Reading a minibinder interface on 2-C-methyl-D-erythritol 2,4-cyclodiphosphate synthase

The surface to be covered is a set of strands, bordered by loops and helices, on the bacterial enzyme 2-C-methyl-D-erythritol 2,4-cyclodiphosphate synthase. A 64-residue minibinder lays two helices across it. Every structure and binding outcome here is a prediction, with no affinity measurement behind it.

Target sequence: MRVGIGYDVHRFHGKGPLRLGGIIVPSARGLLGHSDADVLLHAVADALFGAIGAADIGEQFPSSDSKWRKVNSRRFIDAAIRQVRRKGFAVANIDATVVADTPKLIGYKTKMAKAISAMLKIAPSQVSVKAKTTETFCPGKEGIAAQAVVLLDKAKGKRQKAKGKRRGGTSFLLSFYFLLLPCLWARSGATP

Starting binder: MDKREIVRLLMKEHSRLFDNLFKEYIRKNGAKSADSIDSARFVFNKAHKEAREKMQKFLDELEQ

Predicted complex (target, then binder):
């Protein structure tokens, strides 16, 4: 399995439209960007690229190139999934969070997840979209951020030779906490 | 293992790691560094590269 992580942030600018996750969300303000500024699609695309070790959106689609101006961000998704599949992977699951204080995103999260799953040609059950407010962080009042985690698996029809040594779920969770918590652990002085 | 649960846990831990690293960056570089989207992207790129490597190592060990 492969994991990828993506993040993007855009400032509020102008009157819209606001695009998030491939849908239009009612908002007093849009986002500043060279494309349609769909911060959620950018985060998902960068997570996909990161999972296969590809260059990020900024390197592959530089804002200095006029052919990427005003482009629909689904083009970045299409490029990302094509490269993922060419490397012999398929999307297993996506978890994404939109960080916005305004507009309120209740009622749109399922629509965003459905649009993303349709673009990727995967089941809606493979995409989760959550929303939270910043509480204390940038971009809070000044814009919208998104985070995405993508899990890739080997595509069907690829031969996998497992040695039959899979561990149980409990051992997996304990190993996961030990690998990811060292920074918090060392700071707090807590032991695992 | 349920792959949806794996991704949910990875996202939760990543969000917590990112928040802590961003707070530390602001503390070291001053409150005005939080007003720059470029500063946020810099912190993101550093934090996510390290987190991704640790998460990938964990997944590789799971598959052994």
């Amino acid at each position: 399995m492969r994991v990828g992580i993506g993040y993007d942030v855009h400032r509020f600018h102008g009157k819209g439209p606001l695009r998030l996750g491939g849908i239009i969300v009612p908002s007093a303000r849009g986002l500043l960007g060279h494309s349609d500024a769909d911060v959620l699609l950018h985060a998902v695309a960068d997570a996909l690229f990161g999972a296969i070790g590809a260059a990020d959106i900024g390197e592959q689609f530089p804002s200095s190139d006029s052919k990427w101006r005003k482009v629909n961000s689904r083009r970045f998704i299409d490029a990302a999934i094509r490269q993922v599949r060419r490397k012999g992977f398929a999307v297993a699951n996506i978890d994404a969070t939109v960080v916005a204080d305004t507009p309120k995103l209740i009622g749109y999260k399922t629509k965003m997840a459905k649009a993303i799953s349709a673009m990727l040609k995967i089941a809606p059950s493979q995409v989760s979209v959550k929303a939270k407010t910043t509480e204390t962080f940038c971009p809070g009042k000044e814009g919208i951020a998104a985070q995405a985690v993508v899990l890739l698996d080997k595509a069907k029809g690829k031969r996998q030779k497992a040695k039959g040594k899979r561990r149980g779920g409990t051992s997996f969770l304990l190993s996961f906490y030990f690998l990811l918590l060292p920074c918090l652990w060392a700071r707090s002085g807590a032991t695992p | 293992m349920d792959k949806r649960e794996i991704v949910r846990l990875l996202m939760k831990e990543h969000s917590r790691l990112f928040d802590n690293l961003f707070k530390e960056y602001i503390r070291k570089n001053g409150a005005k560094s939080a007003d720059s989207i470029d500063s946020a992207r810099f912190v993101f790129n550093k934090a996510h590269k390290e987190a991704r490597e640790k998460m990938q190592k964990f997944l590789d060990e799971l598959e052994q």

Each variant mutates the template, meaning the best binder so far, and is compared with it.

Binder Glu63, on the second helix, touches target Met1, hydrogen-bonds to its backbone and lies near the like-charged target Asp153. What does Glu63Arg do?

Result: The mutation is predicted to be neutral, and the template stays. The pose shifts, and arginine touches Met1 without the hydrogen bond, a loss that may offset any relief from repulsion.

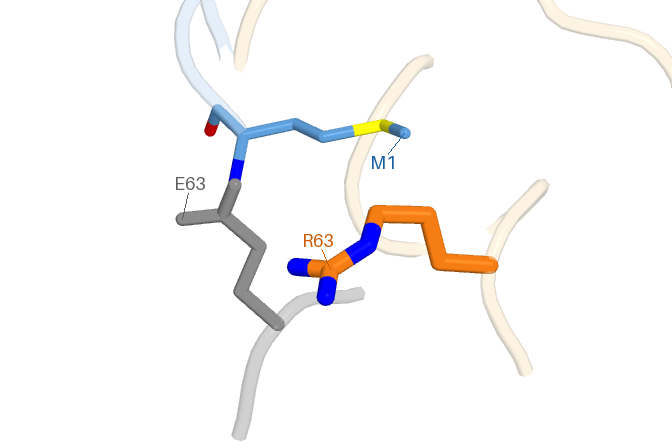
Glu63Arg beside target Met1, with the old side chain gray, the new one orange and target residues blue. The close-ups each come from a single predicted structure, whose polar contacts are dashed; some don't hold up in repeat predictions, and the text doesn't count them.

Binder Ile6 rests on target Leu151, binder Phe44 on target Gly6 and Tyr7, and binder Leu59 on target Met1, Val3 and Leu151. What follows from Ile6Asn, Phe44Tyr and Leu59Tyr together?

Result: Computed binding goes down sharply, and no reliable pose emerges. Adding polar groups at three hydrophobic contacts may be costly, but no single mutation can be blamed.

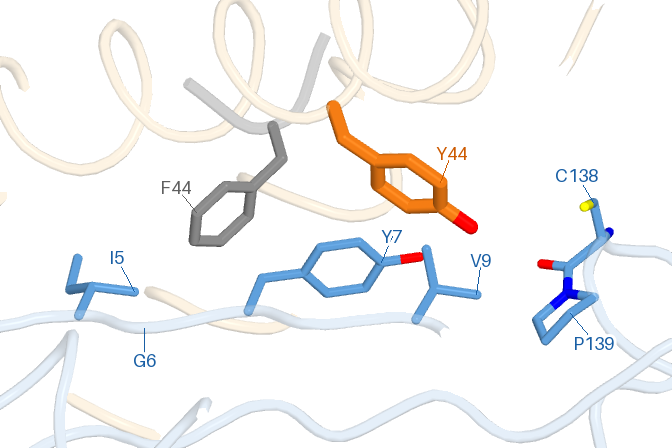
Phe44Tyr overlaid on the template's pose, near target Ile5, Gly6, Tyr7, Val9, Cys138 and Pro139.

Binder Val7, on the first helix, sits against target Asn93, Ile94, Asp95, Val149 and Leu151. How does Val7Lys fare?

Result: It is predicted to weaken binding, and its placement is uncertain. A long, charged side chain probably fits poorly in this enclosed spot, even with Asp95 nearby.

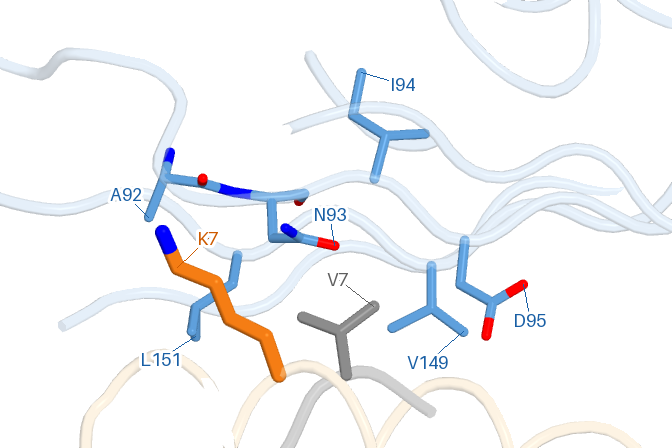
Val7Lys overlaid on the template's pose, near target Asn93, Asp95, Val149 and Leu151.

Binder Phe44 lies over target Gly6 and Tyr7. What happens with Phe44Ile alone?

Result: The change is predicted to be deleterious. In a shifted pose, isoleucine touches target Tyr7 and Leu181 but leaves Gly6. A flat ring likely covers the backbone exposed at glycine better than a branched chain does.

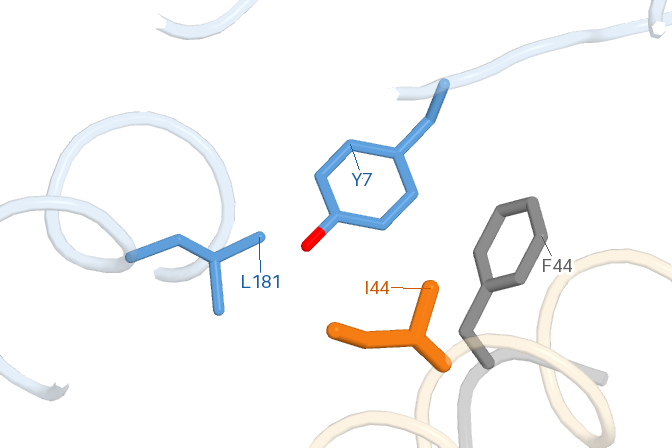
Phe44Ile with target Tyr7 and Leu181.

Binder Arg4 touches target Asn93, binder His48 target Ile5, and binder Met55 target Val3 and Ile5. What do Arg4Lys, His48Met and Met55Leu add up to?

Result: Computed binding is about level, so none is kept. The pose moves, Lys4 has no steady partner and Leu55 only grazes the target, while Met48 reaches target Ile5 and Tyr7. Gains and losses may cancel.

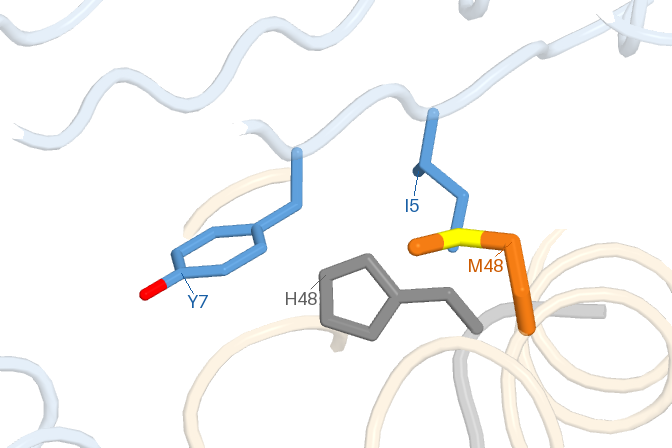
His48Met with target Ile5 and Tyr7.

Binder Arg41 forms a salt bridge with target Asp8 and both packs against target Val9 and hydrogen-bonds to its backbone. What comes of Arg41Pro?

Result: Predicted binding weakens, with no dependable pose. Proline cannot make those polar bonds and probably disturbs the second helix too.

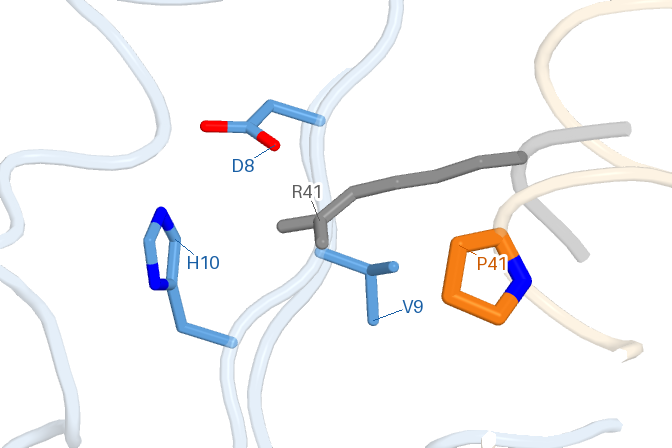
Arg41Pro overlaid on the template's pose, near target Asp8, Val9 and His10.

Binder Lys3 touches target Leu151 and pairs with target Asp153; binder Glu13 touches target Phe176, Tyr177 and Leu180; binder Leu59 covers target Met1, Val3 and Leu151. What about Lys3Glu, Glu13Lys and Leu59Thr?

Result: The trio is predicted to be deleterious, and the pose is uncertain. Repulsion from Asp153 and reduced hydrophobic cover at position 59 are plausible causes, though neither is isolated.

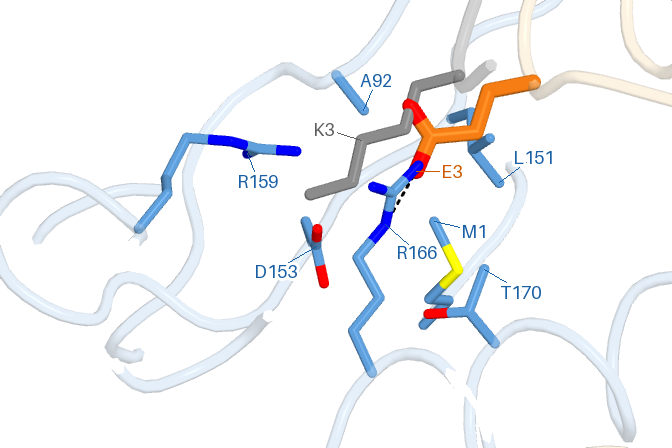
Lys3Glu with nearby target residues including Met1, Leu151 and Asp153.

Binder His14, on the first helix, leans on target Ile5. What does His14Phe do?

Result: Computed binding goes up greatly, and this variant becomes the template. Phenylalanine still packs against Ile5, while binder Ala34 and Ala40 gain contacts with target Cys138, the former through a backbone hydrogen bond. A nonpolar ring likely suits isoleucine better than histidine, whose nitrogens are costly to bury.

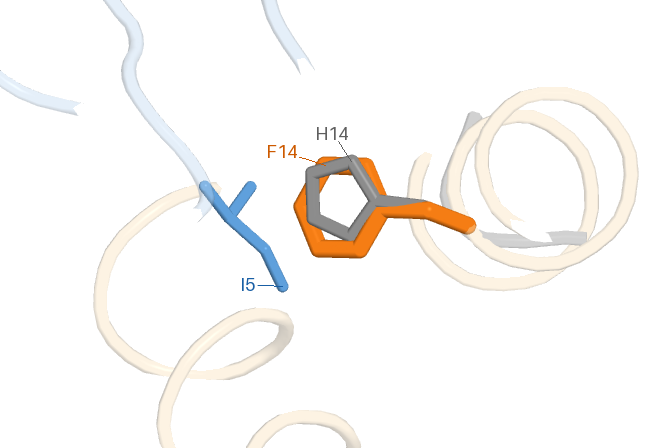
His14Phe with target Ile5.

In this template, binder Leu9 touches target Leu173. How does Leu9Phe compare?

Result: It is predicted to be neutral and is not retained. The ring meets target Phe176 instead, apparently trading one hydrophobic contact for another.

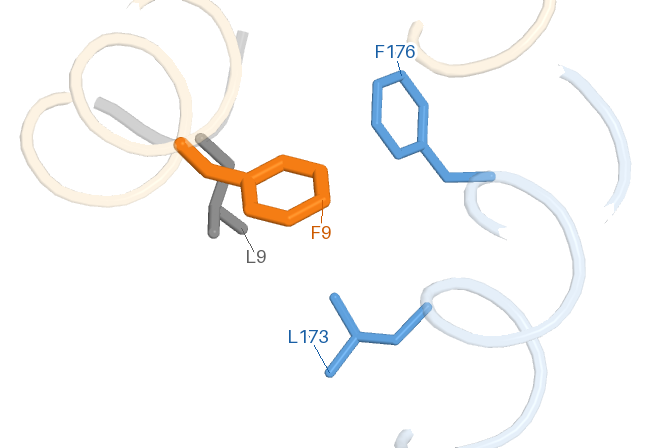
Leu9Phe with target Leu173 and Phe176.

Binder His48 still rests on target Ile5. What does His48Met do by itself?

Result: Computed binding goes down. Methionine keeps the Ile5 contact, but binder Phe18 loses target Tyr7 and binder Asp19 loses target Phe137. Histidine may help seat this template, although the swap was tolerated earlier alongside other mutations.

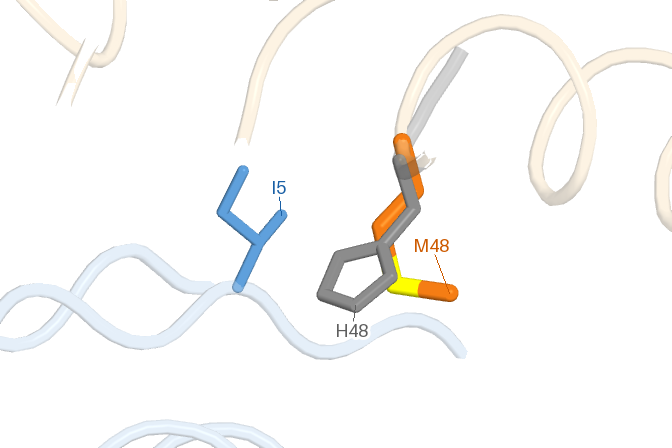
His48Met with target Ile5.

Binder Glu13 touches target Phe176, Tyr177 and Leu180, binder Glu24 has no steady partner, and binder Lys54 touches target Leu179 and Leu180, hydrogen-bonding to the former's backbone. What follows from Glu13Lys, Glu24Tyr and Lys54Val?

Result: Predicted binding hardly changes, and the template stands. The pose shifts, positions 13 and 54 disengage, and Tyr24 brushes target Ala186. The lost contacts may be dispensable, or offset by new ones such as binder Phe14 with target Val149.

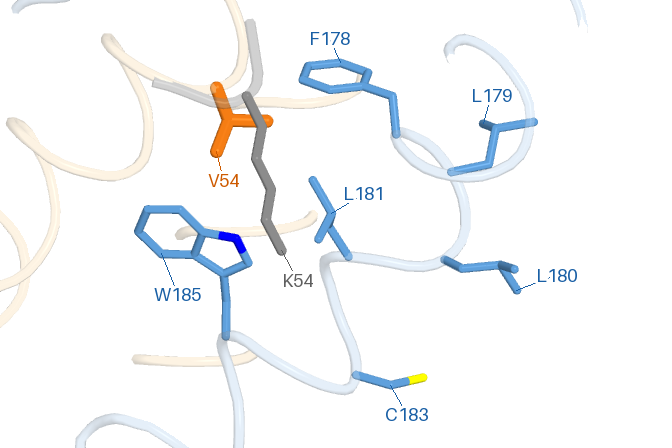
Lys54Val near target residues including Leu179, Leu180 and Leu181.

Binder Leu21 makes no lasting contact with the target. Does Leu21Tyr matter?

Result: It is predicted to weaken binding. Tyrosine finds no steady partner either, and although a few contacts change elsewhere, they do not clearly explain the decline.

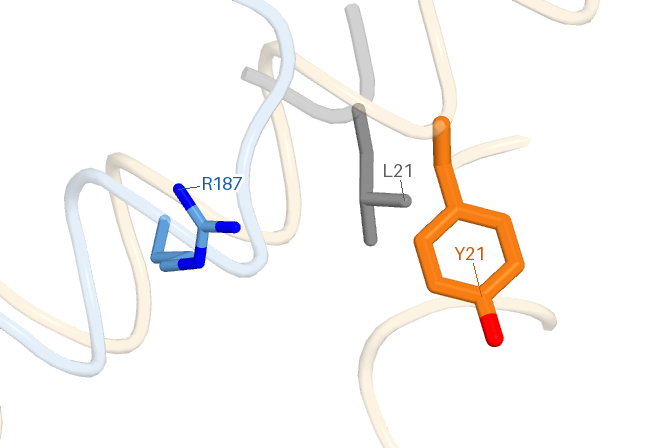
Leu21Tyr with target Arg187.

Binder Gln56 hydrogen-bonds to the backbone of target Met1 and Val3 and touches target Arg2. What is the effect of Gln56Trp?

Result: Computed binding falls. Tryptophan only skims Val3, and both hydrogen bonds disappear. This strand edge seems to favor an amide over bulk.

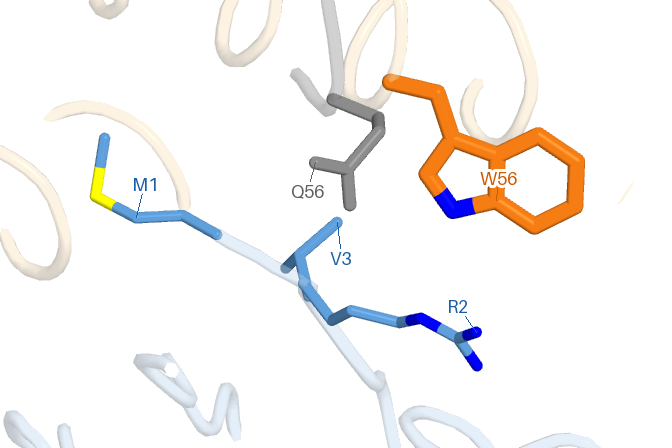
Gln56Trp with target Met1, Arg2 and Val3.

Binder Glu13 meets target Phe176, Tyr177 and Leu180, binder Phe18 meets target Tyr7, and binder Asp19 pairs with target Lys132 and touches target Phe137. How do Glu13Lys, Phe18Thr and Asp19Pro fare?

Result: Together they are predicted to be deleterious. In a shifted pose, Lys13 keeps only Tyr177, Thr18 adds hydrogen bonds to target Gln147, and Pro19 touches target Thr97, Val99 and Lys132. Losing a ring and a salt bridge while putting proline in a helix may outweigh the new contacts.

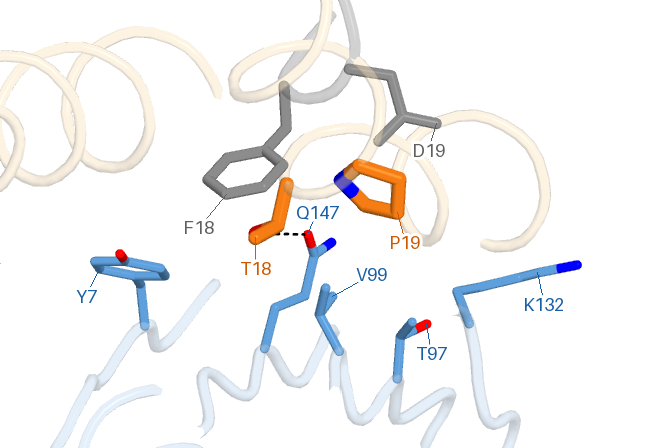
Phe18Thr and Asp19Pro with target Tyr7, Thr97, Val99, Lys132 and Gln147.

Binder Asp38 has no steady partner, binder Ala51 grazes target Ile5 and Leu180, and binder Arg52 grazes target Val3 and Ile5. What do Asp38Glu, Ala51Leu and Arg52Gln bring?

Result: The set is predicted to strengthen binding, and all three enter the template. The pose adjusts: Leu51 packs against Ile5, while Gln52 hydrogen-bonds to the backbone of Val3 and Ile5 and touches target Gly50. Glu38 stays free. Fuller packing and a satisfied strand edge probably help, but the credit cannot be divided.

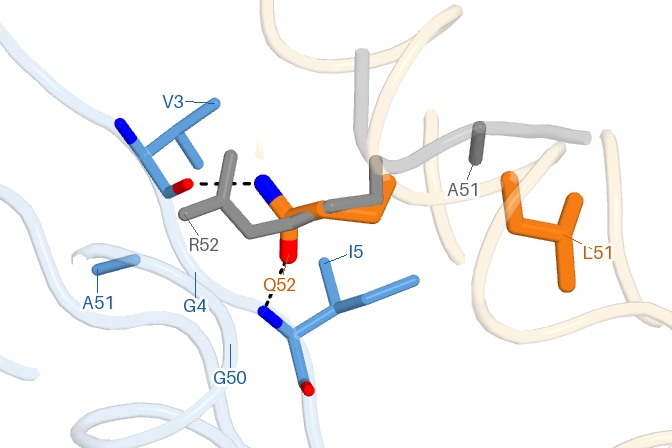
Arg52Gln and Ala51Leu with target Val3, Gly4, Ile5, Gly50 and Ala51.

Binder Ala34, in the loop between the helices, now lacks a steady target contact. What does Ala34Ser change?

Result: The predicted effect is neutral, so alanine stays. The pose shifts, but serine also remains unengaged, which may be why it matters little.

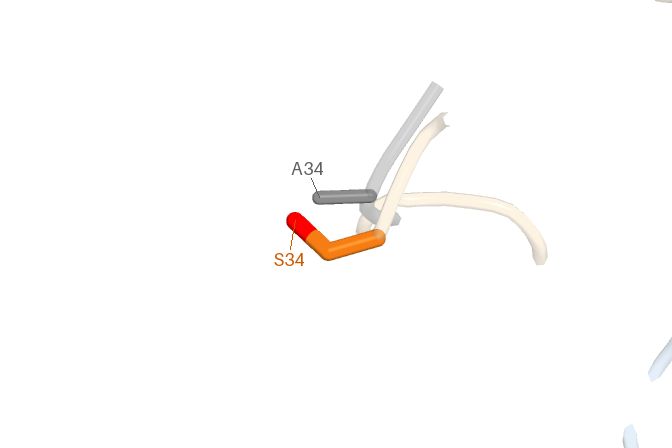
Ala34Ser, with no target residue close enough to draw.

Binder Ala40 sits against target Tyr7 and Cys138. Binder His48 and Met55 both touch target Ile5, with His48 now also hydrogen-bonding to its backbone. What happens with Ala40Leu, His48Met and Met55Ile?

Result: Computed binding goes down steeply. In an altered pose, Leu40 barely reaches Tyr7, Met48 lacks the hydrogen bond, and Ile55 moves to target Val3, Phe176 and Leu180. Crowding at position 40 and the lost bond may both contribute.

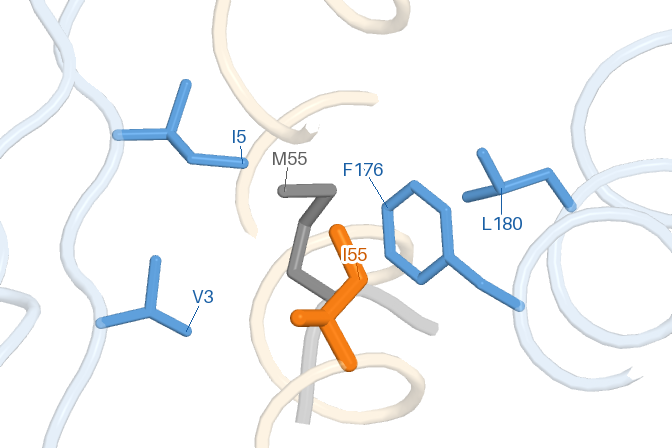
Met55Ile with target Val3, Ile5, Phe176 and Leu180.

The best design carries His14Phe, Asp38Glu, Ala51Leu and Arg52Gln. It is predicted to bind far better than the starting binder, with a confidently modelled interface.

Final binder: MDKREIVRLLMKEFSRLFDNLFKEYIRKNGAKSADSIESARFVFNKAHKELQEKMQKFLDELEQ

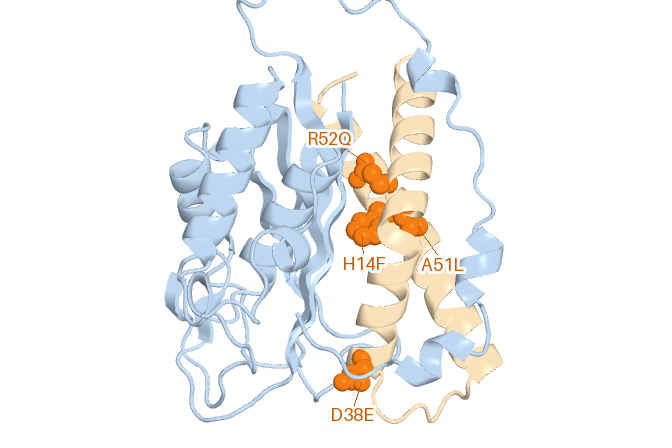
The final complex, with the target pale blue, the binder pale orange and the mutated side chains as orange spheres.

What, then, does this target want? The predictions favor nonpolar cover over its strands: binder Phe14 on target Ile5 and Val149, binder Phe44 over target Gly6 and Tyr7, and a compact binder Val7 beside target Asn93 and Asp95. With less direct evidence, they favor hydrophobic side chains at binder positions 6, 51 and 59 and a small one at 40.

They also favor side chains that hydrogen-bond to exposed target backbone from Met1 to Val9, as binder Arg41, His48, Gln52 and Gln56 do. They disfavor lysine at binder position 7, proline in the helices, and replacing those backbone partners with side chains that mainly offer hydrophobic bulk.